# Designing an antibody Fv against ribosomal protein uS8

The target is small ribosomal subunit protein uS8 from Ruegeria pomeroyi.

Target sequence: MNDPIGDMLTRIRNAQLRGKSTVSTPGSKLRAWVLDVLADEGYIRGYEKSTDVNGHPTLNIELKYYEGEPVIRELKRVSKPGRRVYMGVKDIPSVRQGLGVSIVSTPKGVMSDANARSNNVGGEVLCTVF

Starting design, numbered sequentially along each chain: VH: QVQLQQSGAELVRPGTSVKISCKASGYDFKYESMGWVKQRPGHGLEWIGDIDPREGIINYNEKFKGKATLTADTSSSTAYMQLSSLTSEDSAVYFCATDIVGSDYWGQGTTLTVSS VL: DIQMTQSSSSFSVSLGDRTTITCKASEDVLKRVAWFQQKPGNAPRLLISGGFKLQTGVPSRFSGSGSGKDYTLSITSLQTEDVATYYCQQIFSRSYTFGGGTKLEIK

A model of the two together, with the target as the first chain:
Amino acid sequence: MNDPIGDMLTRIRNAQLRGKSTVSTPGSKLRAWVLDVLADEGYIRGYEKSTDVNGHPTLNIELKYYEGEPVIRELKRVSKPGRRVYMGVKDIPSVRQGLGVSIVSTPKGVMSDANARSNNVGGEVLCTVF
Amino acid sequence: QVQLQQSGAELVRPGTSVKISCKASGYDFKYESMGWVKQRPGHGLEWIGDIDPREGIINYNEKFKGKATLTADTSSSTAYMQLSSLTSEDSAVYFCATDIVGSDYWGQGTTLTVSS
Amino acid sequence: DIQMTQSSSSFSVSLGDRTTITCKASEDVLKRVAWFQQKPGNAPRLLISGGFKLQTGVPSRFSGSGSGKDYTLSITSLQTEDVATYYCQQIFSRSYTFGGGTKLEIK
Repeated sequence: MNDPIGDMLTRIRNAQLRGKSTVSTPGSKLRAWVLDVLADEGYIRGYEKSTDVNGHPTLNIELKYYEGEPVIRELKRVSKPGRRVYMGVKDIPSVRQGLGVSIVSTPKGVMSDANARSNNVGGEVLCTVF
Repeated sequence: QVQLQQSGAELVRPGTSVKISCKASGYDFKYESMGWVKQRPGHGLEWIGDIDPREGIINYNEKFKGKATLTADTSSSTAYMQLSSLTSEDSAVYFCATDIVGSDYWGQGTTLTVSS
Repeated sequence: DIQMTQSSSSFSVSLGDRTTITCKASEDVLKRVAWFQQKPGNAPRLLISGGFKLQTGVPSRFSGSGSGKDYTLSITSLQTEDVATYYCQQIFSRSYTFGGGTKLEIK
């Protein structure tokens, strides 16, 4: 797999198009940390760790809807394995004038753009969500 | 255009195994899950499971664990379902199906007849 | 597993009539219900996805509604091509349970 975060985001988008309440992705620490931010910001209901039939770690994502529509309106991959995107704290983009979130991998952990600014740290901009 | 072409009808004896194929074309096979559905006359539709061809993640209906084994070959864009320890209860039409951008696509169905 | 019950196995209906097909879940599925049409000899066809979204190419005379455990597929002005078996499916939990089906027949 060349882009584990991009793959997870694609699975989330596809499941939401079908109106499913859950979607599975391969388990990893980075995926779980991104999901923690999505949950904390209210974009998903949460996720559960499990294993598949072959014993491989899996994350079961609980998707969130408001009045029948997905809470996640837009989900974009920014930094990719072939083209990483790093930004200082002042350069981290504001999504939809603050109505959305950038998810940033920093030395202090994976966090929202707001938390990155509060901690005065920059990092790799993984994705944006609105 | 998306097409799912399933292997032909099977007539088999109880206690044996069968492997049904579903060859995909018209989309990028590895990025979409492939589901399998059983239909017996008078019993409606039953979801068997699905497989993610890219990662190999498989979700089974608990009823079909131990009965069905799902695999996928990304090089040939083909999904497979093996049914084991066949009984007359396994006689049915089996469909593969996938969802792509708000539309569903189904194979033509594979009729399995298990007879003594 | 969440059970999906379609209480009527068949209806006899007249062309041009409004009809409804009901589906009851064994627990609240939060509107995560899909509806399928199947004609003899064919694969099922998705009509309505979760949250009552009408699928591309499906006539607007089809609609879904409901909440909690109780869900309905409505067909206004029944046409000849609408004679089929209709299935509900919960897509709330990963068992993805189908209802038993409801066959529409012409009087």

All structures and binding effects described here are computed predictions, not measurements.

## VH Tyr32, Tyr55 and Asp101

Q: What follows from tyrosine in place of both VH Glu32 and Glu55, with aspartate in place of VH Val101?

A: Predicted affinity is higher, and this mutant becomes the working design. In CDR-H2, Glu55 sits near the like-charged target Asp7. Tyr55 instead hydrogen-bonds to target Asp7 and Arg31 and lies against Asp7, Arg11 and Pro26, plausibly replacing repulsion with a close fit. Tyr32 makes fuller contact with target Asn14, to which the Asp101 backbone also bonds. Any of the three may contribute.

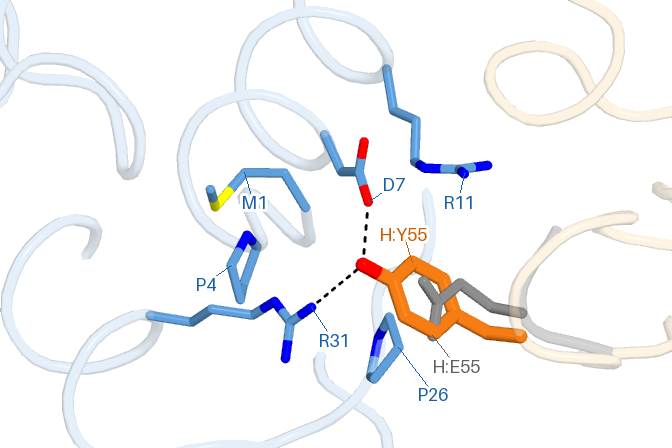
Tyrosine in place of VH Glu55 near target Asp7, Arg11, Pro26 and Arg31, with the old side chain gray, the new orange and target residues blue. In every panel, a dashed line is a polar contact in that particular model; the text counts only contacts that most of the models share.

## VH Asn100 and VL Glu91

Q: How does the design fare with asparagine in place of VH Ile100 and glutamate in place of VL Ile91?

A: The pair is predicted to be severely damaging, and no reliable complex emerges. Ile100 only grazes target Asn14, but Ile91 in CDR-L3 rests against target Gly19 and Lys20. A charge may suit that close contact poorly, even beside a lysine.

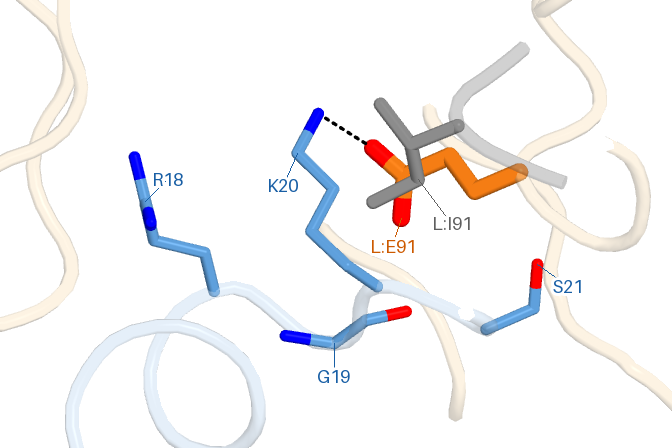
Glutamate in place of VL Ile91 beside target Arg18 through Ser21.

## VH Leu31, VH Ser52 and VL Gln94

Q: What happens with leucine in place of VH Tyr31, serine in place of VH Asp52 and glutamine in place of VL Arg94?

A: The mutant is far inferior by the score. Leu31 scarcely reaches target Asp7 and Thr10, which the larger tyrosine covers. Ser52 reduces a salt bridge with target Arg11 to a hydrogen bond, and Gln94 bonds to target Thr22 instead of Asn60. VH Lys30 and Tyr55 also lose contact with Arg11, so a looser hold there may matter.

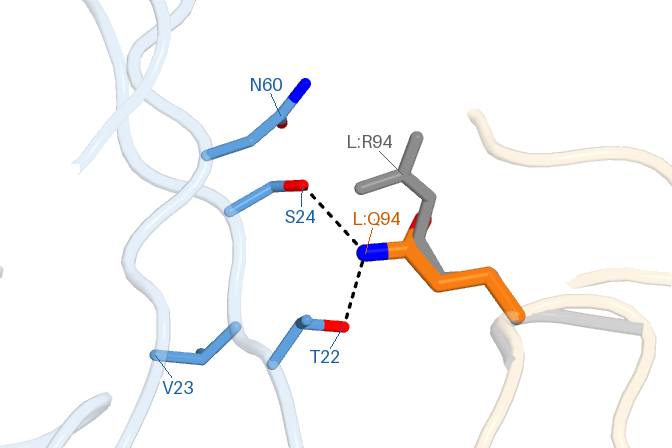
Glutamine in place of VL Arg94 near target Thr22, Ser24 and Asn60.

## VL Gln34, His91 and Tyr92

Q: What is the effect of glutamine in place of VL Ala34, histidine in place of VL Ile91 and tyrosine in place of VL Phe92?

A: Predicted affinity is lower. Gln34 gains a hydrogen bond to target Arg18, His91 adds one to Ser21, and Tyr92 keeps its backbone bond to Ser21. However, position 91 loses contact with target Gly19, and VL Tyr96 with Lys20. The added bonds may not repay the disturbed packing.

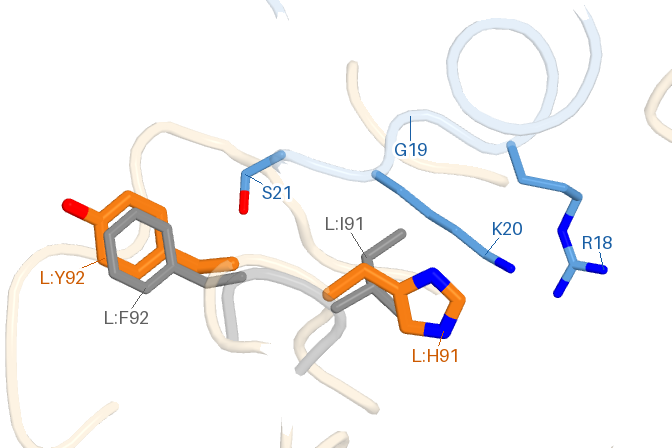
Histidine in place of VL Ile91 and tyrosine in place of VL Phe92 beside target Arg18 through Ser21.

## VH Leu101 and Glu104

Q: How does CDR-H3 respond to leucine in place of VH Asp101 and glutamate in place of VH Asp104?

A: The pair is predicted to be advantageous and joins the working design. Leu101 retains the backbone bond to target Asn14 and adds hydrophobic contact with Leu17. Asp104 has no lasting partner, whereas glutamate, one carbon longer, forms a salt bridge with target Arg18. Either could explain the gain.

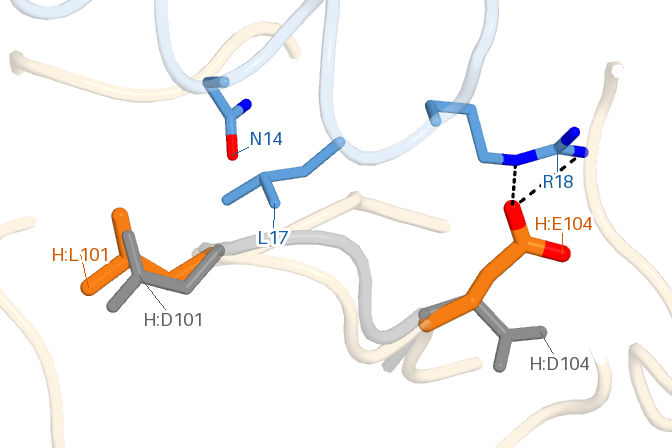
Leucine in place of VH Asp101 and glutamate in place of VH Asp104 near target Asn14, Leu17 and Arg18.

## VH Glu99, VL Pro92 and VL Lys96

Q: What comes of glutamate in place of VH Asp99, proline in place of VL Phe92 and lysine in place of VL Tyr96?

A: Predicted affinity is much lower, with the binding arrangement uncertain. Asp99 already pairs with target Arg18, so extra length may misplace its charge. Proline constrains a backbone that bonds to target Ser21, and Lys96 could repel target Lys20, where tyrosine fits.

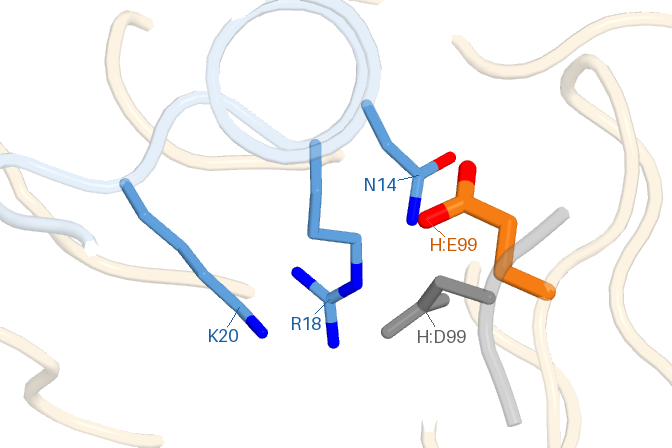
Glutamate in place of VH Asp99, overlaid on the working design's pose near target Asn14, Arg18 and Lys20.

## VH Asn31, VH Lys55 and VL Asp91

Q: How does the design respond to asparagine in place of VH Tyr31, lysine in place of VH Tyr55 and aspartate in place of VL Ile91?

A: This mutant scores as far inferior and cannot be placed dependably. Tyr31 only brushes target Asp7 at this stage. Likelier costs are losing the Tyr55 ring, bringing lysine near target Arg11 and Arg31, and again putting an acid at VL 91.

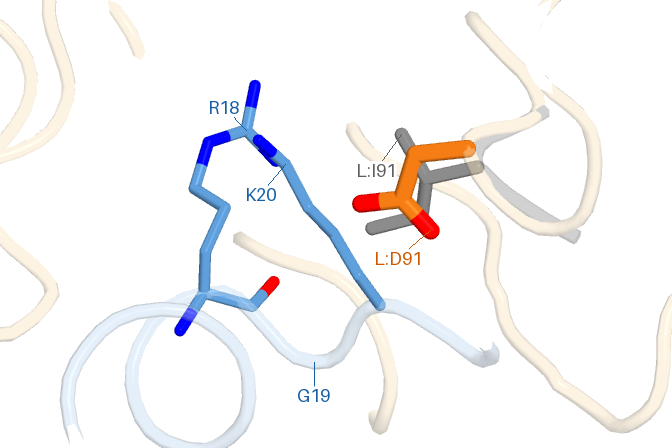
Aspartate in place of VL Ile91, overlaid on the working design's pose beside target Arg18, Gly19 and Lys20.

## VH Ser32 and Ile101

Q: What results from serine in place of VH Tyr32 and isoleucine in place of VH Leu101?

A: The mutations are predicted to be highly damaging, leaving no trustworthy structure. Serine in CDR-H1 is probably too small to cover target Asn14 as tyrosine does. Isoleucine branches nearer the backbone than leucine and may fit differently against target Leu17.

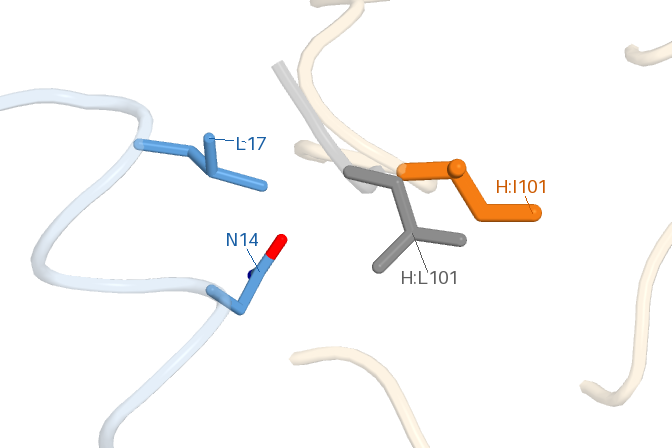
Isoleucine in place of VH Leu101, overlaid on the working design's pose near target Asn14 and Leu17.

## VH Tyr102 and VL Ser32

Q: What happens with tyrosine in place of VH Gly102 and serine in place of VL Arg32?

A: Predicted affinity is far lower, and the docking is unresolved. Gly102 lies just beside target Asn14 and Leu17, where a ring might not fit. Arg32 in CDR-L1 bonds to the target Gly19 backbone and leans on Ser21 and Tyr65, a span serine is unlikely to match.

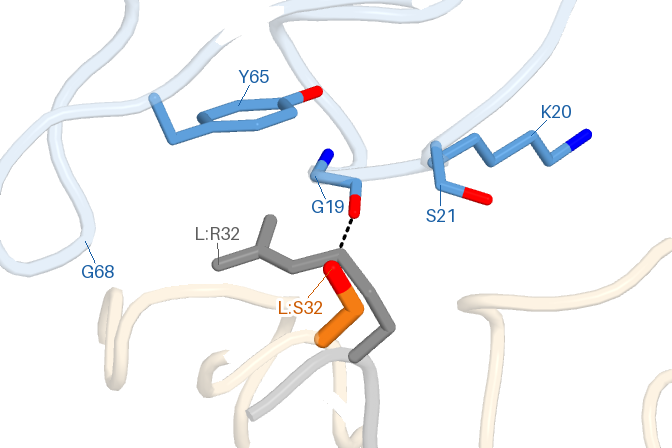
Serine in place of VL Arg32 near target Gly19, Ser21, Tyr65 and Gly68.

## VL Ala51 and Val91

Q: What follows from alanine in place of VL Gly51 and valine in place of VL Ile91?

A: The mutant is superior by the score and becomes the working design. Val91 keeps the contact with target Lys20 and the backbone bond to Ser21, while VL Arg32 takes over packing against Gly19. Ala51 in CDR-L2 loses glycine's faint contact with target Gly68. Elsewhere, VH Tyr31 and Leu101 settle against target Asp7 and Asn14 respectively, but VL Ser49 and Gly50 release Arg18, and VL Arg94 releases Asn60. These mixed changes do not clearly explain the gain.

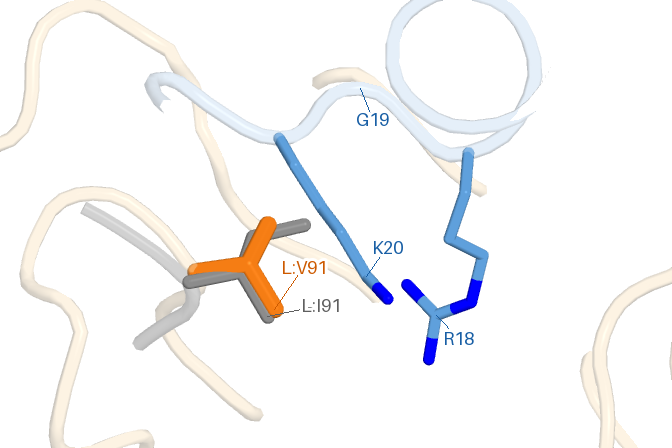
Valine in place of VL Ile91 beside target Arg18, Gly19 and Lys20.

## VH His55 and VL Lys34

Q: What is the effect of histidine in place of VH Tyr55 and lysine in place of VL Ala34?

A: Severe damage is predicted, without a credible bound model. The shorter histidine may fail to link target Asp7 and Arg31 as tyrosine does. Ala34 sits near target Arg18, where lysine could bring crowding and repulsion.

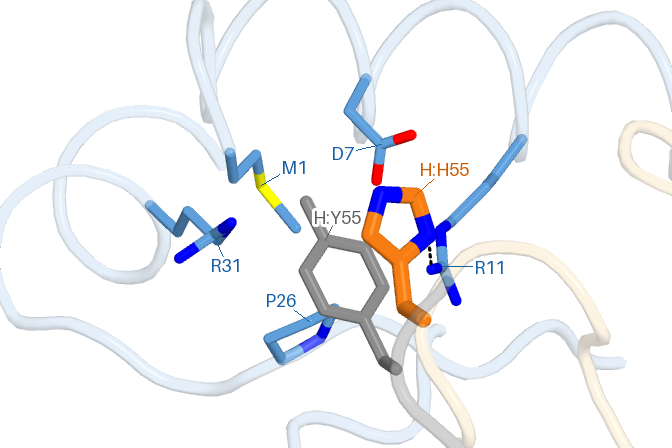
Histidine in place of VH Tyr55 near target Asp7, Arg11, Pro26 and Arg31.

## VH Tyr54, VL Lys34 and VL Ser92

Q: How does the design fare with tyrosine in place of VH Arg54, lysine in place of VL Ala34 and serine in place of VL Phe92?

A: By the score it is greatly inferior, and its orientation is doubtful. Arg54 bonds to target Asn2 and forms a salt bridge with Asp7 that tyrosine cannot supply. Lys34 may again conflict with target Arg18. Phe92 bonds to target Ser21 through its backbone, so serine's effect is unclear.

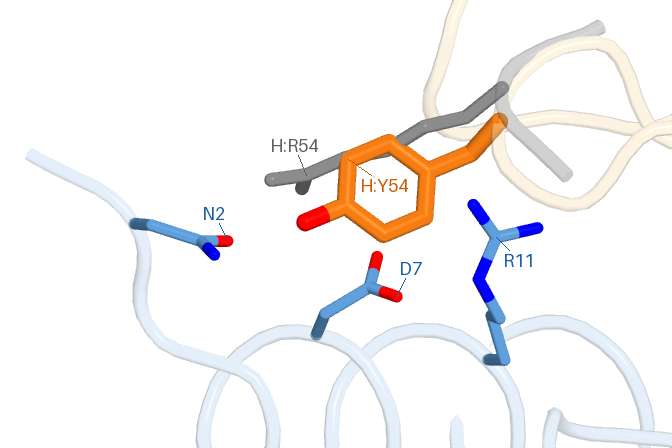
Tyrosine in place of VH Arg54, overlaid on the working design's pose near target Asn2, Asp7 and Arg11.

## VL Glu32 and Asn92

Q: What comes of glutamate in place of VL Arg32 and asparagine in place of VL Phe92?

A: Predicted affinity is sharply lower, and no convincing complex forms. Arg32 now bonds to the backbones of target Gly19 and Gly68, and glutamate cannot donate such hydrogen bonds. Losing the Phe92 ring may also matter.

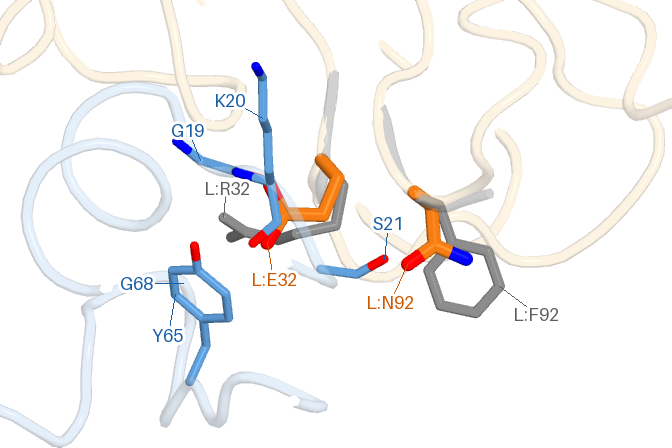
Glutamate in place of VL Arg32 and asparagine in place of VL Phe92, overlaid on the working design's pose near target Gly19, Ser21, Tyr65 and Gly68.

## VH Glu30, Thr99 and Ser101

Q: What results from glutamate in place of VH Lys30, threonine in place of VH Asp99 and serine in place of VH Leu101?

A: The combination is predicted to be very damaging. Glu30 loses the backbone bond to target Arg11, Thr99 the salt bridge with Arg18, and Ser101 the packing against Asn14 and Leu17. Positions 99 and 101 keep their backbone bonds to Asn14, and VL Ser49 gains contacts with Leu17 and Arg18, but these apparently cannot compensate.

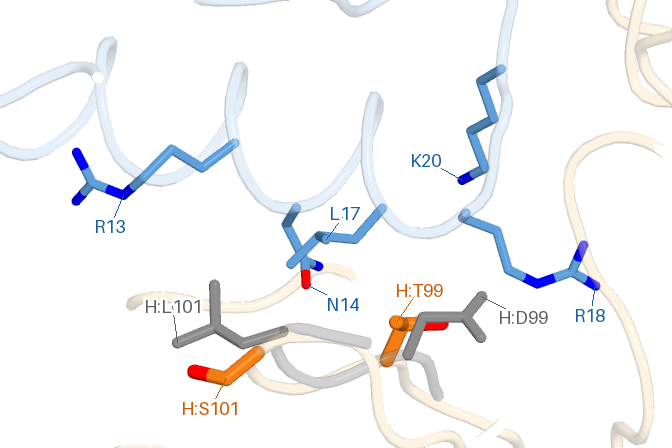
Threonine in place of VH Asp99 and serine in place of VH Leu101 near target Asn14, Leu17 and Arg18.

## The resulting design

The best design carries VH Tyr32, Tyr55, Leu101 and Glu104 with VL Ala51 and Val91. It is far superior to the start by the score, and its interface is confidently modelled.

Final sequence: VH: QVQLQQSGAELVRPGTSVKISCKASGYDFKYYSMGWVKQRPGHGLEWIGDIDPRYGIINYNEKFKGKATLTADTSSSTAYMQLSSLTSEDSAVYFCATDILGSEYWGQGTTLTVSS VL: DIQMTQSSSSFSVSLGDRTTITCKASEDVLKRVAWFQQKPGNAPRLLISGAFKLQTGVPSRFSGSGSGKDYTLSITSLQTEDVATYYCQQVFSRSYTFGGGTKLEIK

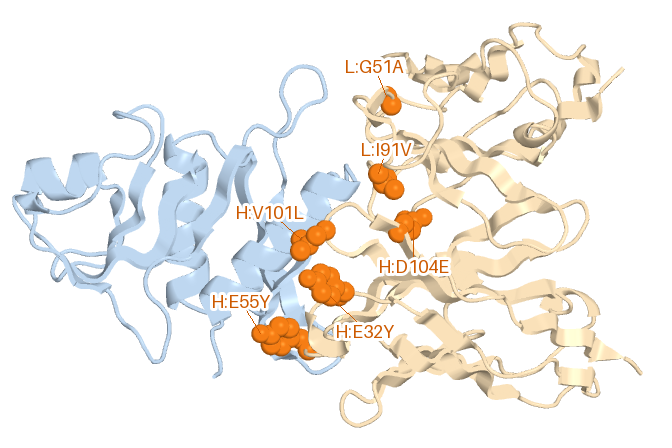
The final complex, with the target pale blue, the binder pale orange and side chains that differ from the start as orange spheres.

## What this target wants

Every mutant combines mutations, so preferences at individual positions are inferences.

Along the target helix from Asp7 to Arg18, the predictions favor complementary charges: VH Arg54 for Asp7, VH Asp52 for Arg11, and VH Asp99 and Glu104 for Arg18. They also favor tyrosines at VH 31, 32 and 55 to cover Asp7, Asn14 and Pro26, and leucine at VH 101 against Leu17.

At the target loop from Gly19 to Ser21, they favor a long hydrogen-bond donor, arginine, at VL 32, a compact hydrophobic valine at VL 91, and aromatic residues at VL 92 and 96.

They disfavor acidic or polar residues at VL 91, larger side chains at VL 34 or VH 102, shrinking the tyrosines or VL Arg32, and removing the salt bridges to the helix.